The target is an M67 family metallopeptidase from Algoriphagus.

Target sequence: MLCITSSVFHQLLDEVEMVPEESCGFLFGKTENGDTKICEIMPVSNVSPDNKEVRFLIDGKDFMRAEKLADDNNLNLTGIYHTHLINSAYPSETDRVSAFPNFSYLIIAIPNLKYSDMKFWKLNKSNQFEEEAFRILN

Starting minibinder sequence: MELPPKAKRLLEELYEELMLILKDALMNNRDPDEAIAEMEEVAAEKKEEILEETGVPEEVVEAKVQEVLERVKFYFKLWLRRQRRQQQQ

A model of the two together, with the target as the first chain:
């Protein structure tokens, strides 16, 4: 079961609301008894060369920094979050093509730059996204 | 220099093709050296296509193609390390 802490949920909103481009970052968690709890994030720059309003790209150096942060804090690098500026937390074809296997993708919809919805996604063996159920912990 | 739209599109196609090789290799446990060799062949073919289809100077095309190739190779090596750690734990 996948969950995020209330602290992470509110931190995500603080990071993404009022940002007029797709923003992104890493998600870190701990796995206990088959459950994964997302308890830390690392916002990073969207380095897409163009069209940042509808796409994002994360620099490979930021991936290395995230791996080191996870190791240093005994966390797992669980996935990536990014925003959609429209009212949809569903992944685009561009999101699918650019996605890595064995990684969770949190898509946060912020129509009019305000949070409306979020959903988790993970690639299956057919290279198609499947929604992951999750809870926000109190 | 800003690249013409066709060259940009062909470089995007290269990125997408390389990412498919990366994902296939990770999901099917392909030999990493063979996967990297395939990536290099695809990049060389895309370079020729860009040169034939656009007027972009060869040095610029080579630099841009190499930039895309090295980015995906970097991701591939990073994800191979992640995958091997999980399989050996």
């Amino acid at each position: 079961m996948l969950c995020i802490t209330s602290s992470v949920f509110h931190q995500l909103l603080d990071e993404v609301e009022m940002v007029p481009e797709e923003s992104c970052g890493f998600l870190f968690g701990k796995t206990e008894n088959g459950d994964t709890k997302i308890c830390e994030i690392m916002p990073v720059s969207n380095v897409s060369p163009d069209n940042k309003e509808v796409r994002f790209l994360i620099d490979g150096k930021d991936f290395m920094r995230a791996e080191k942060l996870a190791d240093d804090n005994n966390l797992n690098l669980t996935g990536i979050y990014h925003t959609h500026l429209i009212n949809s937390a569903y992944p685009s074809e561009t999101d699918r093509v650019s996605a890595f296997p064995n990684f969770s993708y949190l898509i946060i919809a912020i129509p009019n730059l305000k949070y409306s919805d979020m959903k988790f996604w993970k690639l299956n063996k057919s290279n198609q996204f499947e929604e992951e159920a999750f809870r926000i912990l109190n | 220099m800003e690249l013409p739209p066709k060259a940009k599109r062909l470089l995007e196609e290269l990125y997408e093709e390389l990412m498919l090789i990366l994902k296939d290799a990770l999901m099917n446990n392909r030999d990493p050296d063979e996967a990297i060799a395939e990536m290099e062949e695809v990049a060389a073919e895309k370079k020729e296509e860009i040169l034939e289809e656009t007027g972009v100077p060869e040095e610029v095309v080579e630099a841009k193609v190499q930039e895309v190739l090295e980015r995906v190779k970097f991701y591939f090596k990073l994800w191979l390390r992640r995958q091997r750690r999980q399989q050996q734990q």

Every structure and binding outcome here was computed, and none was measured.

## Variant 1: L20M/R82Y

L20M/R82Y was predicted to bind more weakly than the starting design. Position 20, in the binder's first helix, only grazed target Asn127 as either leucine or methionine. In the third helix, Arg82 had formed a salt bridge with target Glu67. Tyrosine kept the contacts with target Phe103 and the Leu77 backbone but lost that bridge, and binder Arg85 also let go of Glu67. The missing charge seemed the likelier cause, though the edits came together.

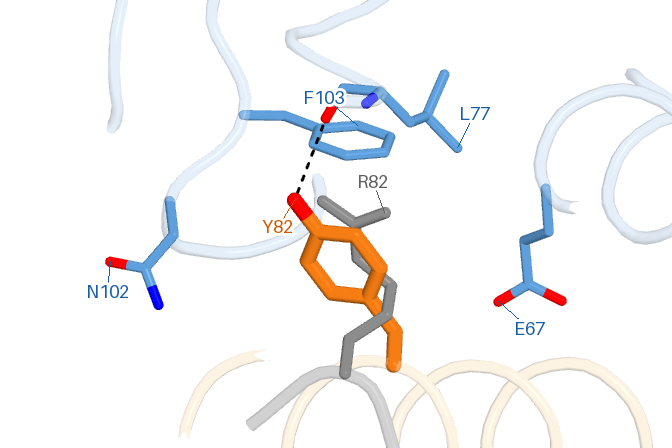
R82Y near target Glu67, Leu77, Asn102 and Phe103, with the old side chain gray, the new one orange and target residues blue. Dashes in these pictures mark polar contacts in a single prediction; the text goes by what most predictions agree on, which may be fewer bonds.

## Variant 2: K23L/R82E

K23L/R82E probably impaired binding severely, and no reliable complex emerged. Binder Lys23 had hydrogen-bonded to target Asn127 and the backbone of Arg96, Val97 and Ala99, which a leucine side chain cannot do. Glutamate at 82 would have brought negative charge toward target Glu67. Either edit could have been responsible.

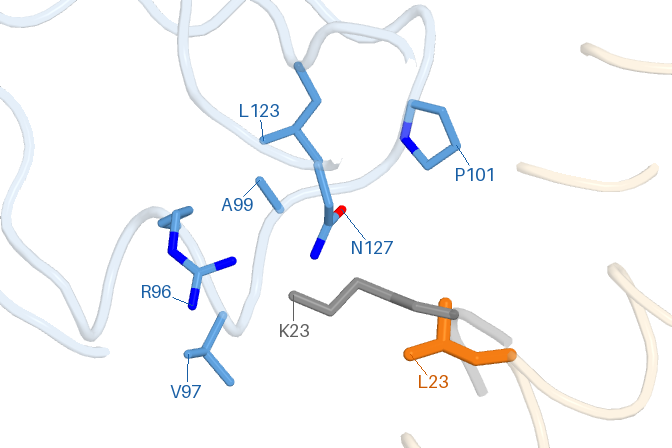
K23L with target Arg96, Val97, Ala99, Pro101, Leu123 and Asn127.

## Variant 3: L26E

L26E came out as strongly affinity-lowering in the prediction. Like the leucine, binder Glu26 lay against target Pro101, and it even added a hydrogen bond to Asn102. But binder Met27 lost Pro101, while Trp79 shifted toward Pro101 and Asn102, giving up target Phe63 and its hydrogen bond to the Pro101 backbone. A charge apparently disturbed this greasy patch more than the new bond could repay.

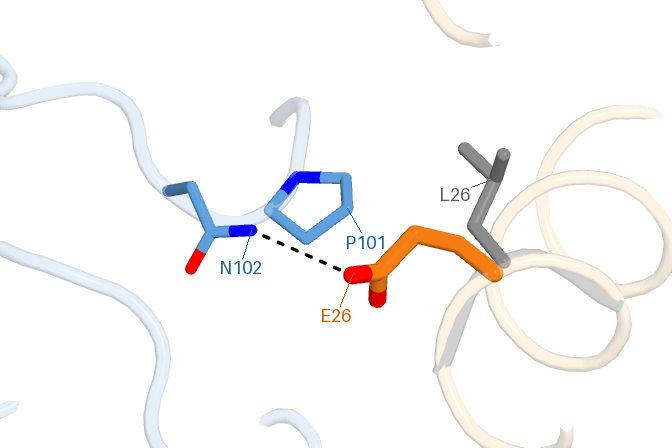
L26E beside target Pro101 and Asn102.

## Variant 4: F74M/Y75F

For F74M/Y75F, predicted affinity stayed about level, so the starting design remained the current lead. Binder Met74 kept target Gly60 but lost Met64. Phe75 still sat against target Phe63 and Phe100, without the tyrosine's hydrogen bond to the Ile58 backbone, which binder Arg71 now supplied. The hydroxyl looked dispensable, at least with the ring intact and a neighbor filling in.

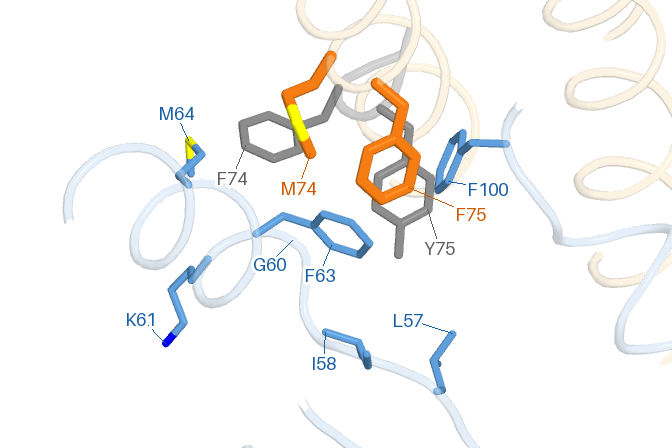
F74M/Y75F among target Leu57, Ile58, Gly60, Lys61, Phe63, Met64 and Phe100.

## Variant 5: E16Q

The E16Q variant was expected to bind about as well as the current lead. Binder residue 16 rested against target Val97 before and after. Glutamine is nearly the same shape as glutamate, and there was no salt bridge to lose, so the charge seemed to contribute little.

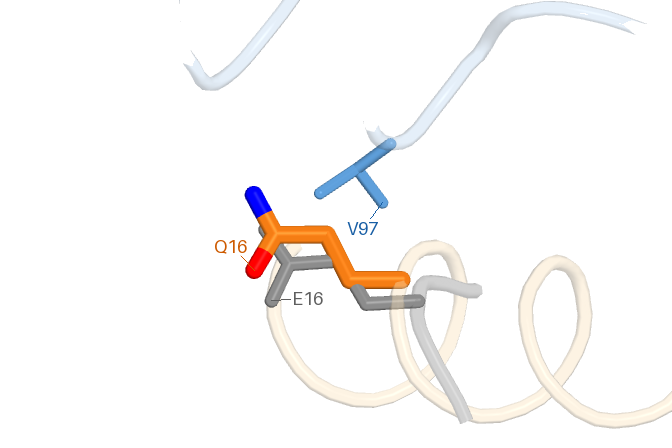
E16Q next to target Val97.

## Variant 6: L20H/L26R

L20H/L26R was modelled as a far weaker binder, with no dependable placement on the target. Binder Leu20 had only brushed target Asn127, whereas Leu26 had covered Pro101. Together with L26E, this suggested that position 26 suited neither sign of charge, although the histidine may have contributed.

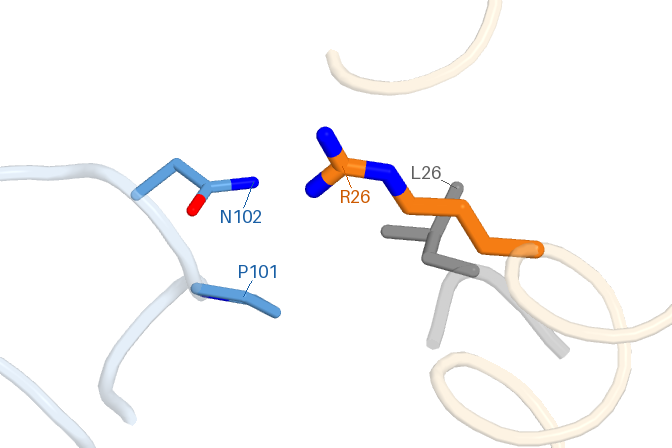
L26R with target Pro101 and Asn102.

## Variant 7: Y75N/R85E

Y75N/R85E likely did heavy damage to binding. The small, polar Asn75 kept target Phe100 but lost Phe63 and the hydrogen bond to Ile58. Binder Arg85 had paired with target Glu67 and Asp71, and glutamate made no lasting contact with the target. Binder Arg81 picked up Glu67, but Glu12 ended up close to the like-charged target Asp50. Both the lost ring and the reversed charge were plausible causes.

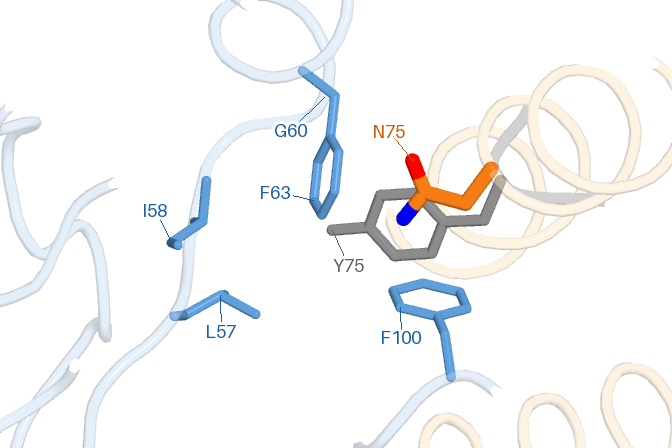
Y75N near target Leu57, Ile58, Gly60, Phe63 and Phe100.

## Variant 8: R82M

On its own, R82M was computed to lower affinity. Methionine is long and flexible but uncharged, and it only skimmed target Glu67 and Leu77. The salt bridge, the backbone hydrogen bond and the contact with Phe103 all disappeared. Binder Arg81 again paired with Glu67, evidently without making up the loss, which pointed to a need for arginine's charged, hydrogen-bonding tip at position 82.

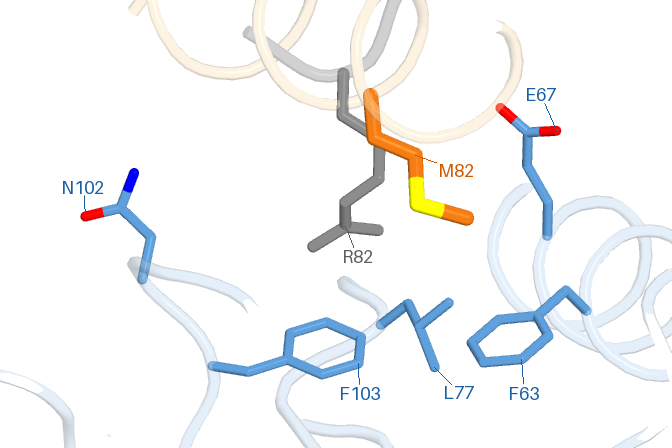
R82M with target Phe63, Glu67, Leu77, Asn102 and Phe103.

## Variant 9: Y15W/R85K

With Y15W/R85K, predicted affinity went up, and this variant became the current lead. Binder Tyr15 had hardly reached target Leu57 and Ser98, whereas tryptophan hydrogen-bonded to Ser98, as its ring NH allows. Lys85 stayed positive and kept the bridge to target Asp71, though not to Glu67 in this model. Binder Tyr75 also gained target Gly60. The tryptophan was an appealing explanation, but neither edit was tried alone.

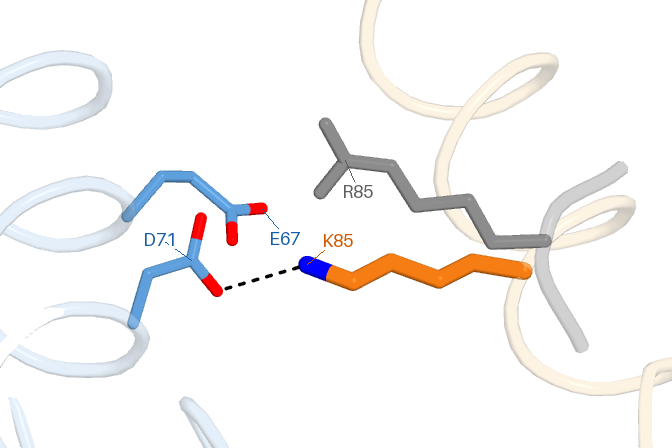
R85K facing target Glu67 and Asp71.

## Variant 10: M1S/E16A

The M1S/E16A variant was expected to bind more tightly than the current lead, and it took over. Binder residue 1 had no persistent target contact either way, and Ala16 touched target Val97 less than glutamate had. The contacts did not explain the gain. Alanine favors helices and might have steadied the first one, but that was only a guess.

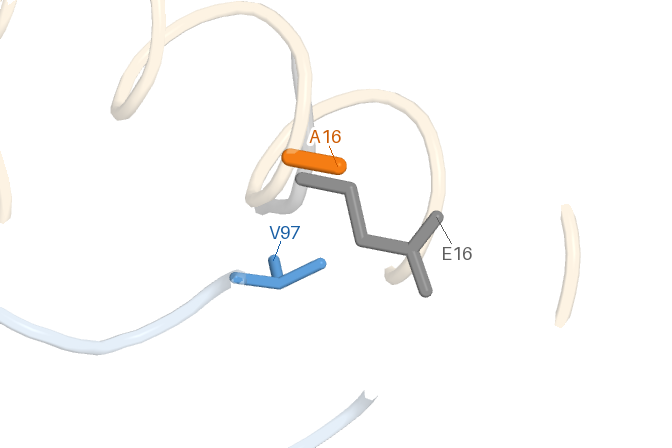
E16A beside target Val97.

## Variant 11: F74Y/K85M

F74Y/K85M was a weaker predicted binder than the current lead. Binder Tyr74 kept target Met64 but lost Gly60. In the lead's model, Lys85 bridged to both target Glu67 and Asp71, while methionine held on to nothing. Binder Arg82 also packed less closely against Glu67. The result fitted a preference for positive charge at 85, without clearing the tyrosine of blame.

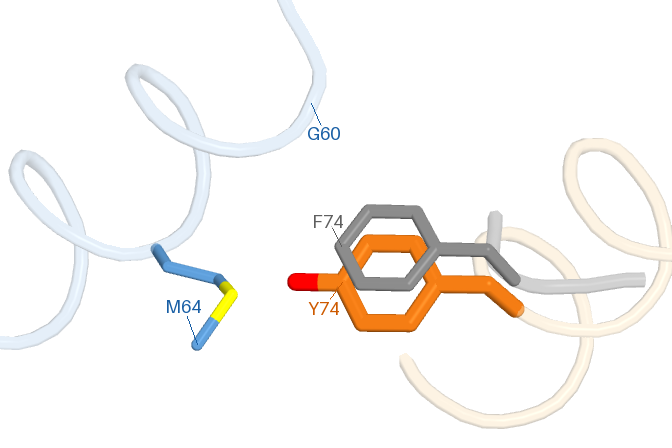
F74Y with target Gly60 and Met64.

## Variant 12: M19L/K23N

M19L/K23N probably weakened binding drastically, and the complex could not be modelled with confidence. Binder Met19 had lain across target Ser98 and Phe100, where branched leucine might fit differently. Asparagine can hydrogen-bond, but it is uncharged and likely too short to reach the target backbone as Lys23 had. Both variants lacking Lys23 fared badly, though each carried another edit.

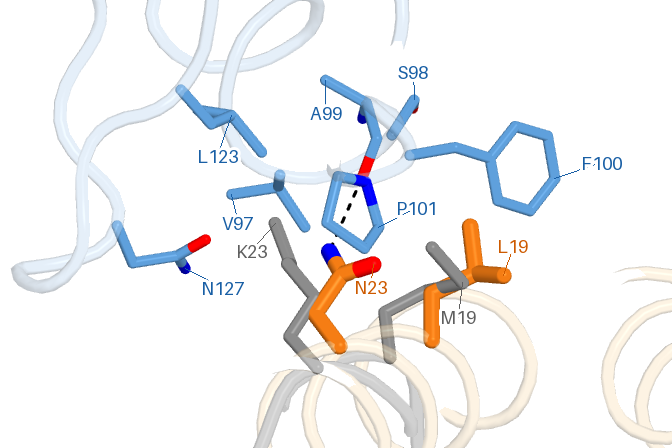
M19L/K23N near target Val97, Ser98, Ala99, Phe100, Pro101, Leu123 and Asn127.

## Variant 13: E12P/L20P

The prediction marked E12P/L20P as sharply affinity-lowering. Binder Pro12 lost the glutamate's salt bridge to target Arg55, and Pro20 lost the leucine's faint contact with Asn127. Proline also lacks the backbone NH that a helix needs, so a pair of them may have strained the first helix, even though binder Lys23 gained contact with target Leu123.

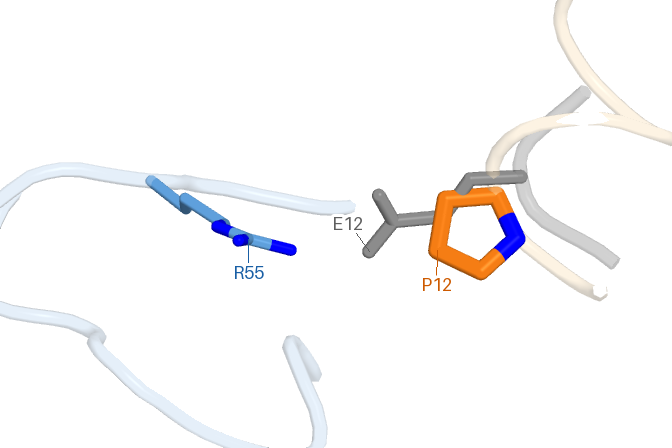
E12P opposite target Arg55.

## Variant 14: W79M

Predicted affinity rose with W79M, making it the current lead. Binder Met79 kept the tryptophan's contacts with target Phe63, Phe100 and Phe103 but gave up its hydrogen bond to the Pro101 backbone. Binder Trp15 and Arg71 settled against target Leu57, and Lys23 against Pro101, while Leu78 lost Phe63 and Arg82 packed less against Glu67. A slimmer, flexible side chain may have suited the aromatic cluster and let the helices seat better.

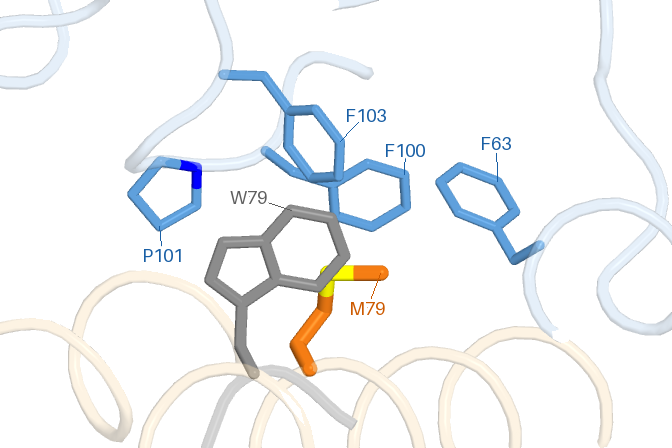
W79M among target Phe63, Phe100, Pro101 and Phe103.

## Variant 15: L78Q/R82Y

The L78Q/R82Y variant was expected to bind much less tightly than the current lead. Binder Leu78 had rested on target Gly60 and Met64, but glutamine only grazed Met64 and Glu67. Tyr82 kept target Leu77 and Phe103 while losing the Glu67 bridge and a hydrogen bond to the Asn102 backbone. Binder Arg81 took up Glu67, but Lys23 lost target Ala99 and Pro101, and Met27 lost Lys125. Removing Arg82 had hurt before, and the glutamine's share was unclear.

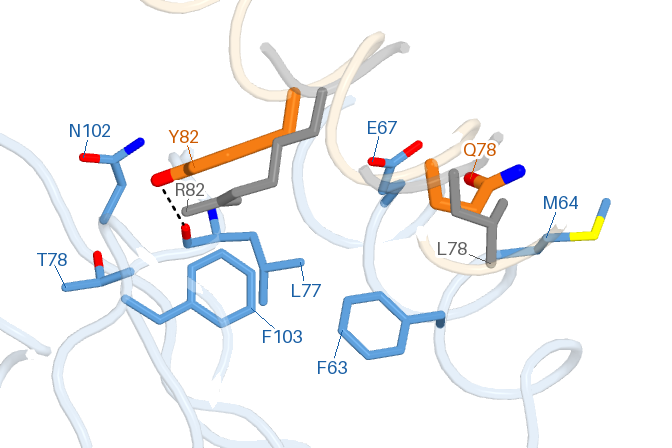
L78Q/R82Y with target Phe63, Met64, Glu67, Leu77, Thr78, Asn102 and Phe103.

## Variant 16: W15H/Y75I

W15H/Y75I bound far more weakly in the prediction. The smaller His15 lost the tryptophan's packing against target Leu57 and Ser98 and its hydrogen bond to Ser98. Ile75 still met target Phe63 and Phe100, but not Gly60 or the Ile58 backbone. Binder Arg71 lost its bridge to target Asp59, Leu78 lost Gly60 and Met27 lost Lys125. Since Phe75 had been tolerated, a flat ring may have mattered more than greasiness alone, though His15 could also explain the drop.

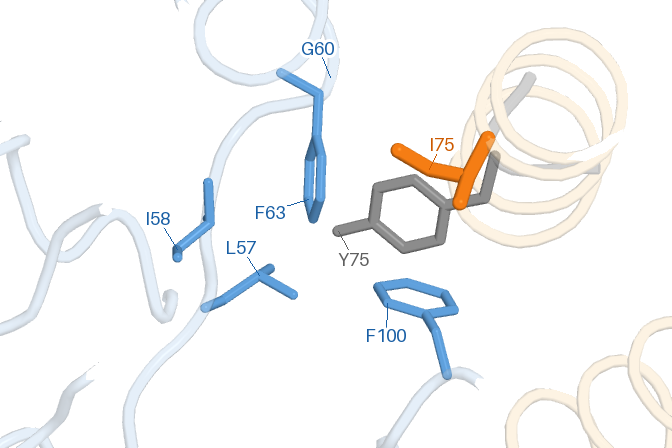
Y75I near target Leu57, Ile58, Gly60, Phe63 and Phe100.

## Variant 17: L78H

L78H probably made little difference to binding, and the current lead was kept. Binder His78 held target Met64 and traded Gly60 for Phe63. Its ring seemed to replace the packing that leucine had provided, so this position could accept some polarity as long as the side chain still lay against the target helix.

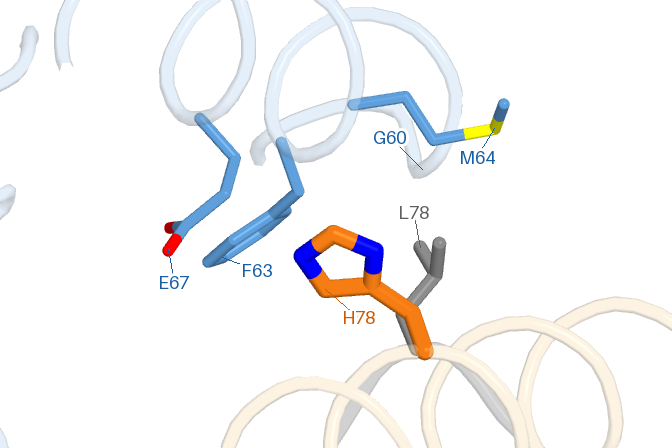
L78H with target Gly60, Phe63, Met64 and Glu67.

## The overall best design

The best design was variant 14, carrying M1S/Y15W/E16A/W79M/R85K. It was predicted to bind far better than the starting design, with a confidently modelled interface.

Final sequence: SELPPKAKRLLEELWAELMLILKDALMNNRDPDEAIAEMEEVAAEKKEEILEETGVPEEVVEAKVQEVLERVKFYFKLMLRRQRKQQQQ

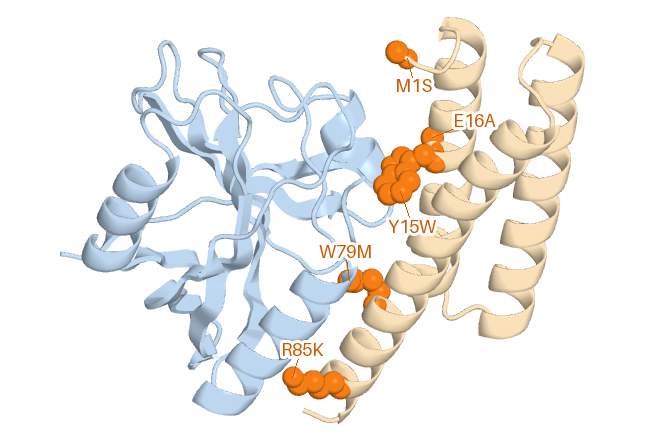
The whole final complex, with the target pale blue, the binder pale orange and side chains that differ from the start as orange spheres.

## What this target wants

The predictions favored a nonpolar center over target Phe63, Phe100, Pro101 and Phe103, supplied by binder Met19, Leu22, Leu26, Met27, Tyr75 and Met79. Position 26 did best as leucine, position 75 with an aromatic ring, and position 79 as methionine rather than tryptophan. Beside them, binder Phe74 and Leu78 covered target Gly60 and Met64, with some room for alternatives such as histidine at 78.

Around that center, the models favored long polar side chains. Binder Lys23 reached target Asn127 and the backbone of Arg96, Val97 and Ala99. Arg82 and a positive residue at 85 matched target Glu67 and Asp71, while binder Glu12 paired with target Arg55 and Arg71 with Asp59. The best designs also had tryptophan at 15, against target Leu57 and Ser98, and alanine at 16, though each arrived with another edit.

The predictions argued most directly against glutamate at 26 and against giving up Arg82. Paired edits also warned against arginine at 26, replacing Lys23, shrinking residue 15, removing the ring at 75, neutralizing or reversing the charge at 85, and putting prolines in the first helix. Overall they favored a snug fit over any single extra hydrogen bond: L26E gained one with the target and fared far worse, while W79M gave one up and improved.